Scientist: The target is an outer membrane protein beta-barrel domain-containing protein from Cytophaga: MKKLSIVLTCILGIVISVQAQKGYFGFRVGAANPNYYGSDFSDAKSASSISPIWTPTAGFYINSEISDYFWIKTEFNYVNRGYTHKEAGKTLKTNYYCIDVYPVTPAFHYKGAQIFAGPSVTLLVASNRDTLIGGEVKKIADNKLDGINRYDIGIMAGVEYEFNFGLNIGVRMVRGFTSLYEPVNSIQTQWFNQTYLFTLGYSIGKKPESK

The starting design is a 94-residue minibinder: DILEIDITLKKVKRDGKDRLVITIVTNDGDVGWIPIPFNADEGLLIYLLIHKLKIIRKEIKEKDAKEIAKKVLKEVKKMEKDDRPKRITVKVEN

Computed backbone of the complex, before any changes:
Amino acid sequence: MKKLSIVLTCILGIVISVQAQKGYFGFRVGAANPNYYGSDFSDAKSASSISPIWTPTAGFYINSEISDYFWIKTEFNYVNRGYTHKEAGKTLKTNYYCIDVYPVTPAFHYKGAQIFAGPSVTLLVASNRDTLIGGEVKKIADNKLDGINRYDIGIMAGVEYEFNFGLNIGVRMVRGFTSLYEPVNSIQTQWFNQTYLFTLGYSIGKKPESK
Amino acid sequence: DILEIDITLKKVKRDGKDRLVITIVTNDGDVGWIPIPFNADEGLLIYLLIHKLKIIRKEIKEKDAKEIAKKVLKEVKKMEKDDRPKRITVKVEN
């Protein structure tokens, strides 16, 4: 009885594996370093003390093993963006709260290592601005999104290593092609997002090798 | 009640040409950036300033926005012979 049940379970498992592609659900946390590029940003940085910030990121993903060497990733991430600058004797910290979607990311996979690149969509959902006075953060603006593009179309590329038990570490860059600012009188401000992400993730359902 | 608007004007150089960076900061936390050629048309500069001010404060009176833009233009003209940063602080009633 037990031996027959084990054999039938193994046969069913083999048949299911042949007919289904493996998908691994997981979640991820990390640090983001949002930066900017573009000629108008360069002018602003030359004129002001604009500094990058470090922000949290967290999200979830589905990694689909299409073959031993070819995987497709689908990811949804919460990513804070923004910068600090000094103006009028004040330090101002601008925060943009974003949702990043990487809907289809082809990846080359080899022994747990991956190199990947694909499209990105960033949705701006909220903002605030804080003033740092005497070492104390004071919120001075909330959710003012007028004149700011609410989405950013771009590319994402990165590398990742995943251990057999499902823990992974990764570095990726998201480069946006939609200006932060809406165009004015057909003038497009050249101020674009470039964000670096450093991540720690866990894929559910992976088992370490025996022994 | 009272909106305090700080406007900073700085000249920078890119590719051998003078650029003007206008930074607008308000006491309620709005920030605006207007990078533009230093020798840009005065009408374009005024238009961009008024447009940015209306984005920052939708209920700003047209009269107040125009007065601010004219003050900025006056300071920009001073910068033709004086490369030092200029700063304008304006208070407007809501």

How does it sit?

Colleague: All structures and outcomes here are computed, with no experimental confirmation. The binder lays its strands across the target. Its Arg14 and Arg19 pair with target Asp43, and Arg19 also reaches Asp40. Binder Trp33 nestles among target Ala44, Ile50, His85 and Trp191, while the binder's first helix rests against target loops around Asp146 and Val184. This design is our first reference.

Scientist: Does His51Arg with Lys58Gln in the binder improve binding?

Colleague: No, predicted binding is far worse. In the reference, helix residue His51 leans on target Val184, and loop residue Lys58 forms a salt bridge with target Asp146. The mutant has no reliable pose, and neither substitution can be blamed alone.

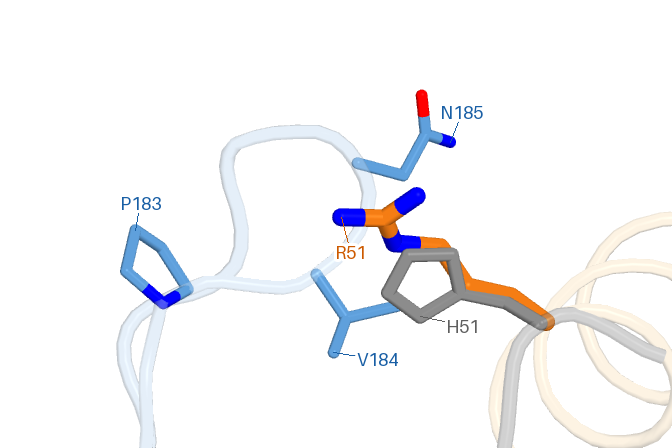
His51Arg beside target Pro183, Val184 and Asn185, with the old side chain gray, the new orange and target residues blue. Dashes in these pictures mark polar contacts in a single prediction; a bond that most other predictions lack is treated as absent in the text.

Scientist: If the Ile55Asn mutant were made, would it lose grip?

Colleague: No, its modelled grip stays about the same. Ile55, on the helix, touches target Asp146 and Gly147, and asparagine keeps the Asp146 contact. A hydrophobic side chain seems optional here. The reference is unchanged.

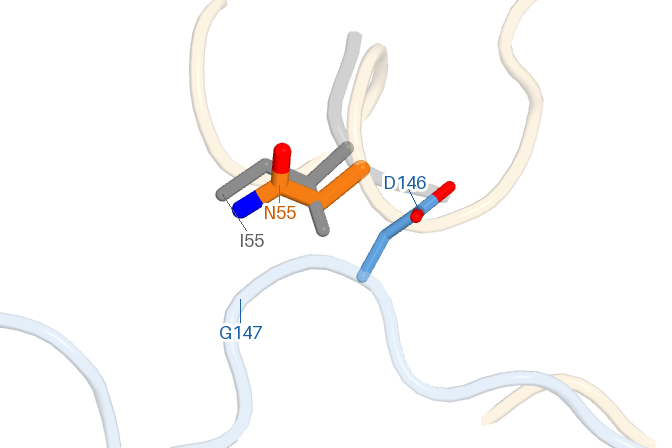
Ile55Asn beside target Asp146 and Gly147.

Scientist: Does the Thr8His mutant lose affinity?

Colleague: Yes, predicted affinity falls. Thr8, on the first strand, hydrogen-bonds to target Glu87. A bulky ring may fit poorly there, though the mutant's placement is too uncertain to tell.

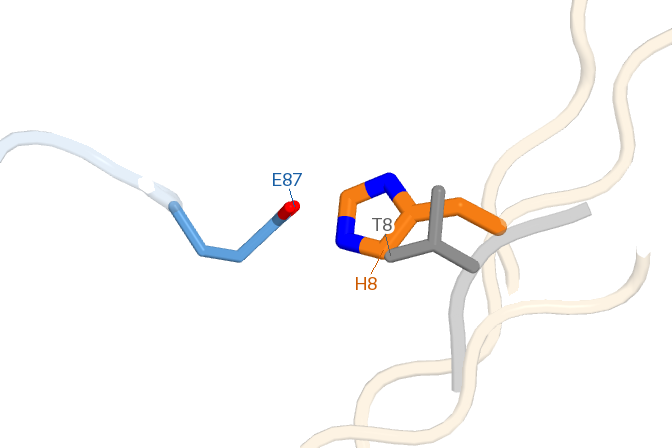
Thr8His beside target Glu87.

Scientist: How would binding shift if the binder took on Gly29Ala and Pro35Val?

Colleague: It is predicted to strengthen, so this becomes the reference. Both sit on the third strand. Gly29's backbone hydrogen bond to target Arg129 gives way to glancing contacts with target Leu92, Arg129 and Thr131. Val35 keeps proline's contact with target Asp40 and adds Asp43. That wider packing may help, but this mutant cannot separate the two substitutions.

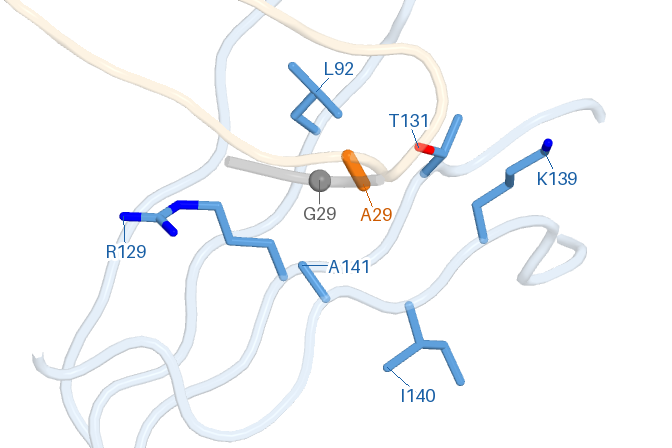
Gly29Ala near target Leu92, Arg129, Thr131 and Ile140.

Scientist: Does His51Ala do anything to binding at all?

Colleague: Yes, it weakens predicted binding. Alanine hardly reaches target Val184, where histidine rested, and binder Tyr47 loses its Val184 contact too. The helix seems to need histidine's reach to cover that valine.

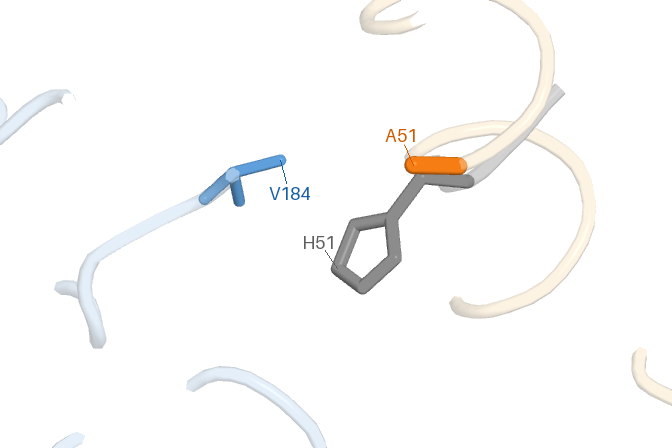
His51Ala beside target Val184.

Scientist: Does Val12Ala improve binding?

Colleague: No, modelled binding is worse. From the first strand, Val12 spans target Asp43, Ser46 and Ala47. Alanine meets only Asp43, probably leaving a gap against the target's helical surface.

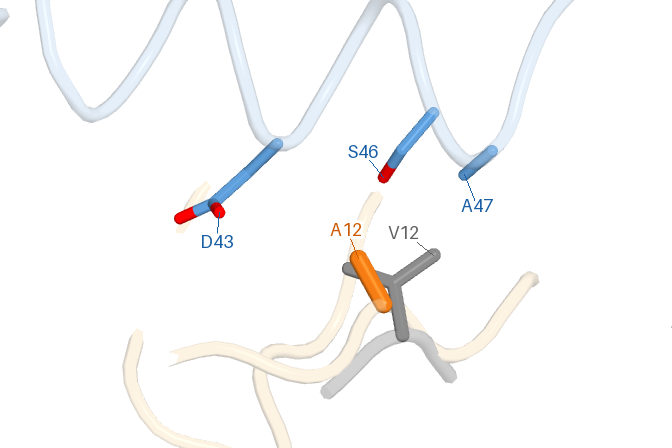
Val12Ala beside target Asp43, Ser46 and Ala47.

Scientist: Would a mutant with Lys10Gln and Leu48Gly lose grip?

Colleague: Yes, its grip is expected to loosen greatly. Lys10, on the first strand, hydrogen-bonds to the backbone of target Ala47 and pairs with target Glu87, while Leu48 covers target Val184. Glutamine lacks the charge, and glycine removes packing and can destabilize a helix. Either could matter, and no dependable pose emerges.

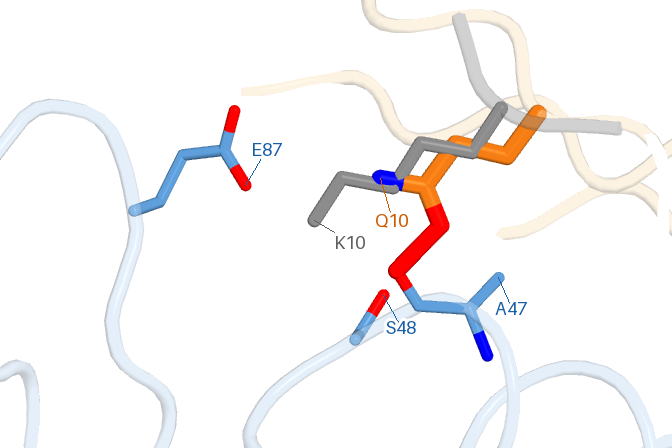
Lys10Gln near target Ala47, Ser48 and Glu87.

Scientist: Does the Arg19His mutant lose affinity?

Colleague: Yes, the predicted loss is large. Arg19, on the second strand, forms salt bridges with target Asp40 and Asp43. Histidine, shorter and mostly uncharged, still touches Asp43 but makes neither bridge, suggesting that this acidic patch needs a long, positive side chain.

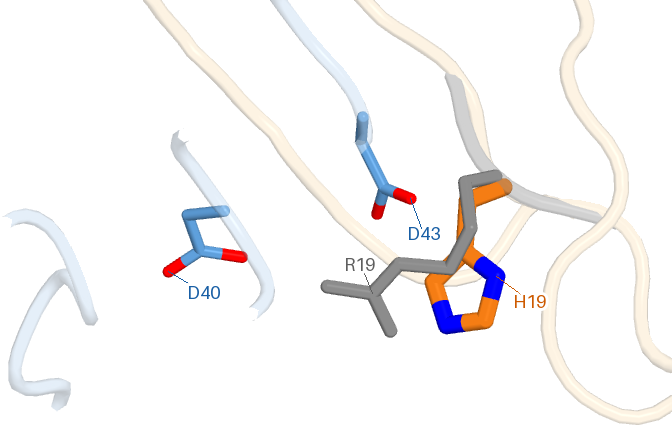
Arg19His beside target Asp40 and Asp43.

Scientist: How would binding shift with Thr8Arg?

Colleague: It is predicted to weaken. Arginine trades the hydrogen bond to target Glu87 for a salt bridge, but other contacts go: binder Asp6 leaves target Ala88, Lys10 loses its hydrogen bond to target Ala47, and Val12 leaves target Ser46. Together with histidine, this suggests position 8 has little room for bulk.

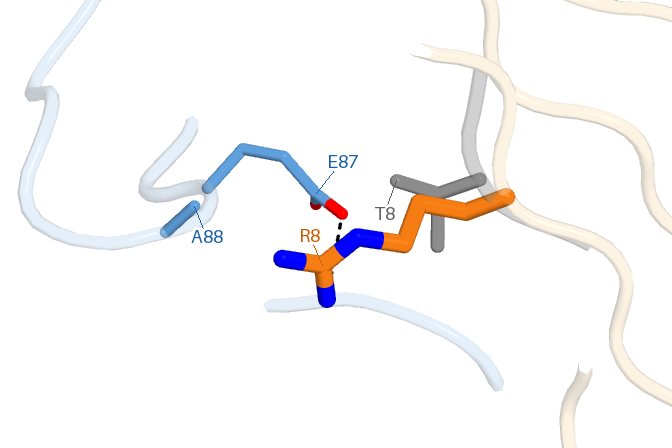
Thr8Arg beside target Glu87 and Ala88.

Scientist: Does Leu44Glu do anything to binding?

Colleague: Yes, it strengthens modelled binding and joins the reference. This helix position lies against target Ile187 with either side chain, and binder Leu48 now reaches Ile187 too. The helix may settle more snugly, but the contacts don't explain why glutamate helps.

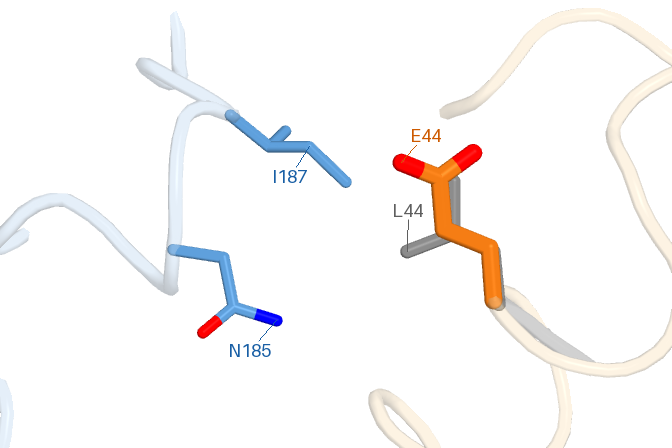
Leu44Glu beside target Asn185 and Ile187.

Scientist: Does the reversion Ala29Gly improve binding?

Colleague: No, it makes predicted binding worse. In this reference Ala29 rests on target Ile140, whereas glycine only grazes Ile140 and Arg129. The methyl group appears to supply useful packing in this setting.

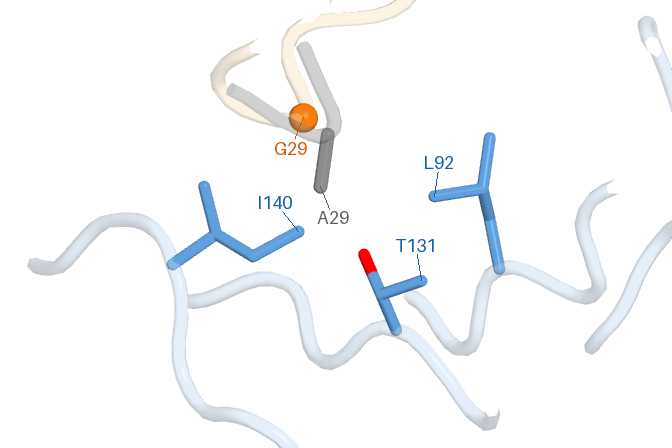
Ala29Gly near target Leu92, Thr131 and Ile140.

Scientist: If the Val35Ala mutant were made, would it lose grip?

Colleague: Yes, its computed grip loosens sharply. Alanine keeps target Asp40 but loses Asp43. Binder Arg14 also stops packing against Asp43, though it gains a hydrogen bond to the backbone of target Ser39, and binder Val21 leaves target Ala44. Valine's branched bulk seems to support this whole patch.

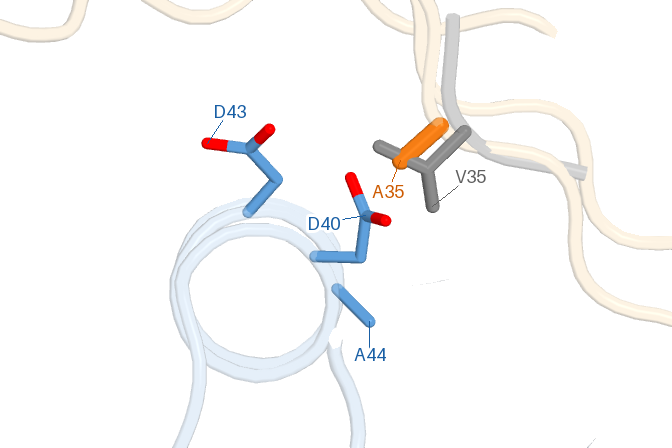
Val35Ala beside target Asp40, Asp43 and Ala44.

Scientist: Does a mutant with Val12His and Trp33Ser lose affinity?

Colleague: Yes, predicted affinity drops steeply. Trp33, on the third strand, fills a partly aromatic site and hydrogen-bonds to target Tyr83. Serine is too small to fill that space, while histidine may crowd Val12's place by target Asp43, Ser46 and Ala47. The mutant cannot be placed with confidence, and each substitution's share is unknown.

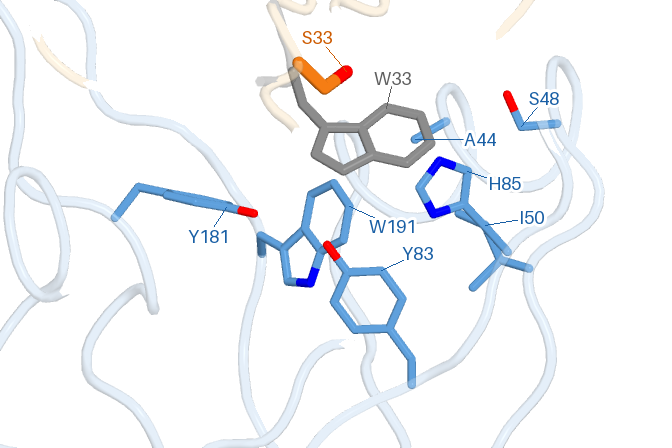
Trp33Ser, laid onto the reference pose, among target Ala44, Ile50, Tyr83, His85 and Trp191.

Scientist: How would binding shift if the binder took on Arg87Ala?

Colleague: It is expected to stay about level. Binder Arg87, on the fourth strand, touches target Ala88, and alanine makes no lasting contact. That interaction looks dispensable, though the reference keeps arginine.

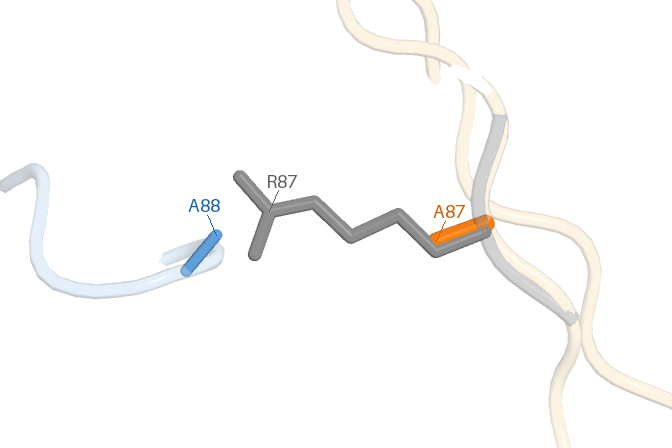
Arg87Ala beside target Ala88.

Scientist: Does Val31Asp do anything to binding at all?

Colleague: Yes, it strengthens predicted binding, giving a new reference. Val31, on the third strand, simply lies against target His85 and Arg129. Aspartate hydrogen-bonds to target Tyr83 and His85, forms a salt bridge with Arg129 and touches Leu92. Binder Asp6 also pairs with target Lys90. Satisfying these polar groups apparently outweighs some packing lost by binder Val12 and Val21.

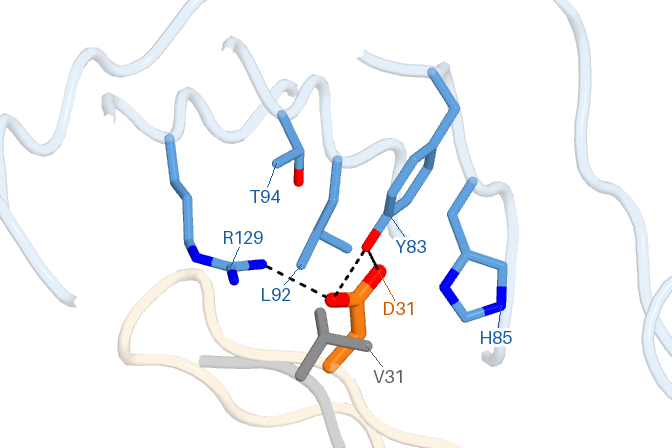
Val31Asp among target Tyr83, His85, Leu92 and Arg129.

Scientist: Does Ala29Gly with Ile55Asn improve binding?

Colleague: No, it is predicted to be roughly neutral, so the reference stands. Ala29 now rests on target Arg129, which glycine only brushes, along with Leu92 and Thr131. Asn55 preserves isoleucine's contact with target Asp146.

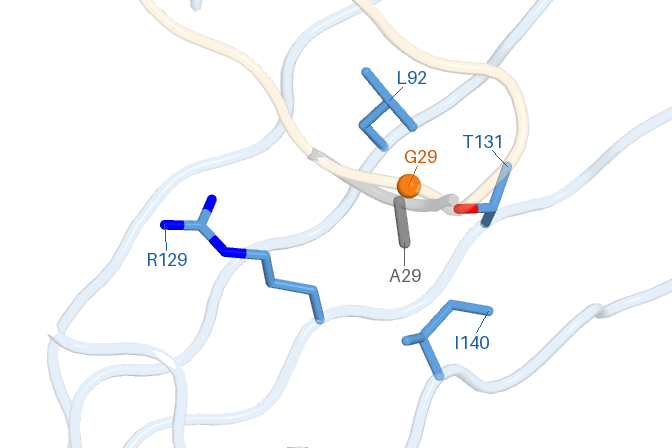
Ala29Gly near target Leu92, Arg129, Thr131 and Ile140.

Scientist: Would a mutant with Ala29Gly alone lose grip?

Colleague: No, its modelled grip is about the same, although packing against target Arg129 again fades to a light touch. This reversion was costly earlier, so perhaps Asp31 now secures the region and makes the methyl group less important. Alanine stays.

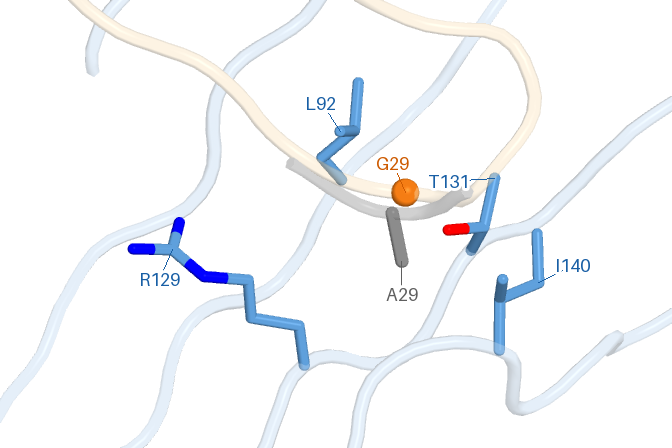
Ala29Gly beside target Leu92, Arg129, Thr131 and Ile140.

Scientist: Which design comes out best overall?

Colleague: The one carrying Gly29Ala, Val31Asp, Pro35Val and Leu44Glu. It has a confidently modelled interface and is predicted to bind far better than the start: DILEIDITLKKVKRDGKDRLVITIVTNDADDGWIVIPFNADEGELIYLLIHKLKIIRKEIKEKDAKEIAKKVLKEVKKMEKDDRPKRITVKVEN

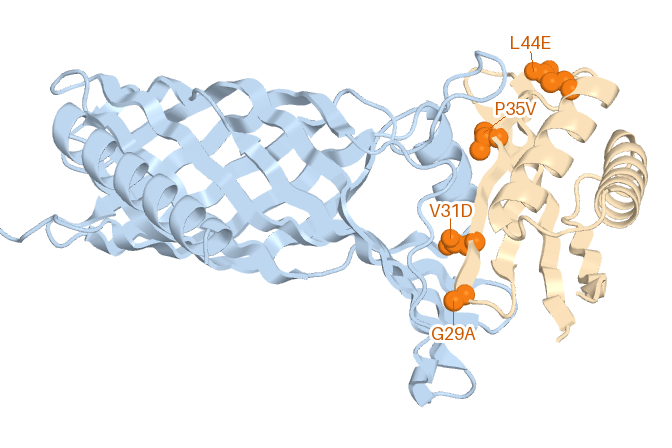
The whole final complex, with the target pale blue, the binder pale orange and side chains that differ from the start as orange spheres.

Scientist: What does this target want from a binder?

Colleague: The predictions favor a long positive side chain at binder position 19 for target Asp40 and Asp43, supported by valine at 35 and probably at 12. They favor aspartate at 31 for target Tyr83, His85 and Arg129, and a compact hydrogen-bonding threonine at 8 for target Glu87. On the helix, they prefer histidine at 51 against target Val184 and glutamate at 44 by target Ile187.

Binder Trp33, Lys10, Leu48 and Lys58 look worth keeping, though each changes only alongside another substitution. Positions 55 and 87 appear tolerant, as does 29 once Asp31 is present. The predictions argue against removing the charge at 19, enlarging 8, or trimming 12, 35 or 51 to alanine.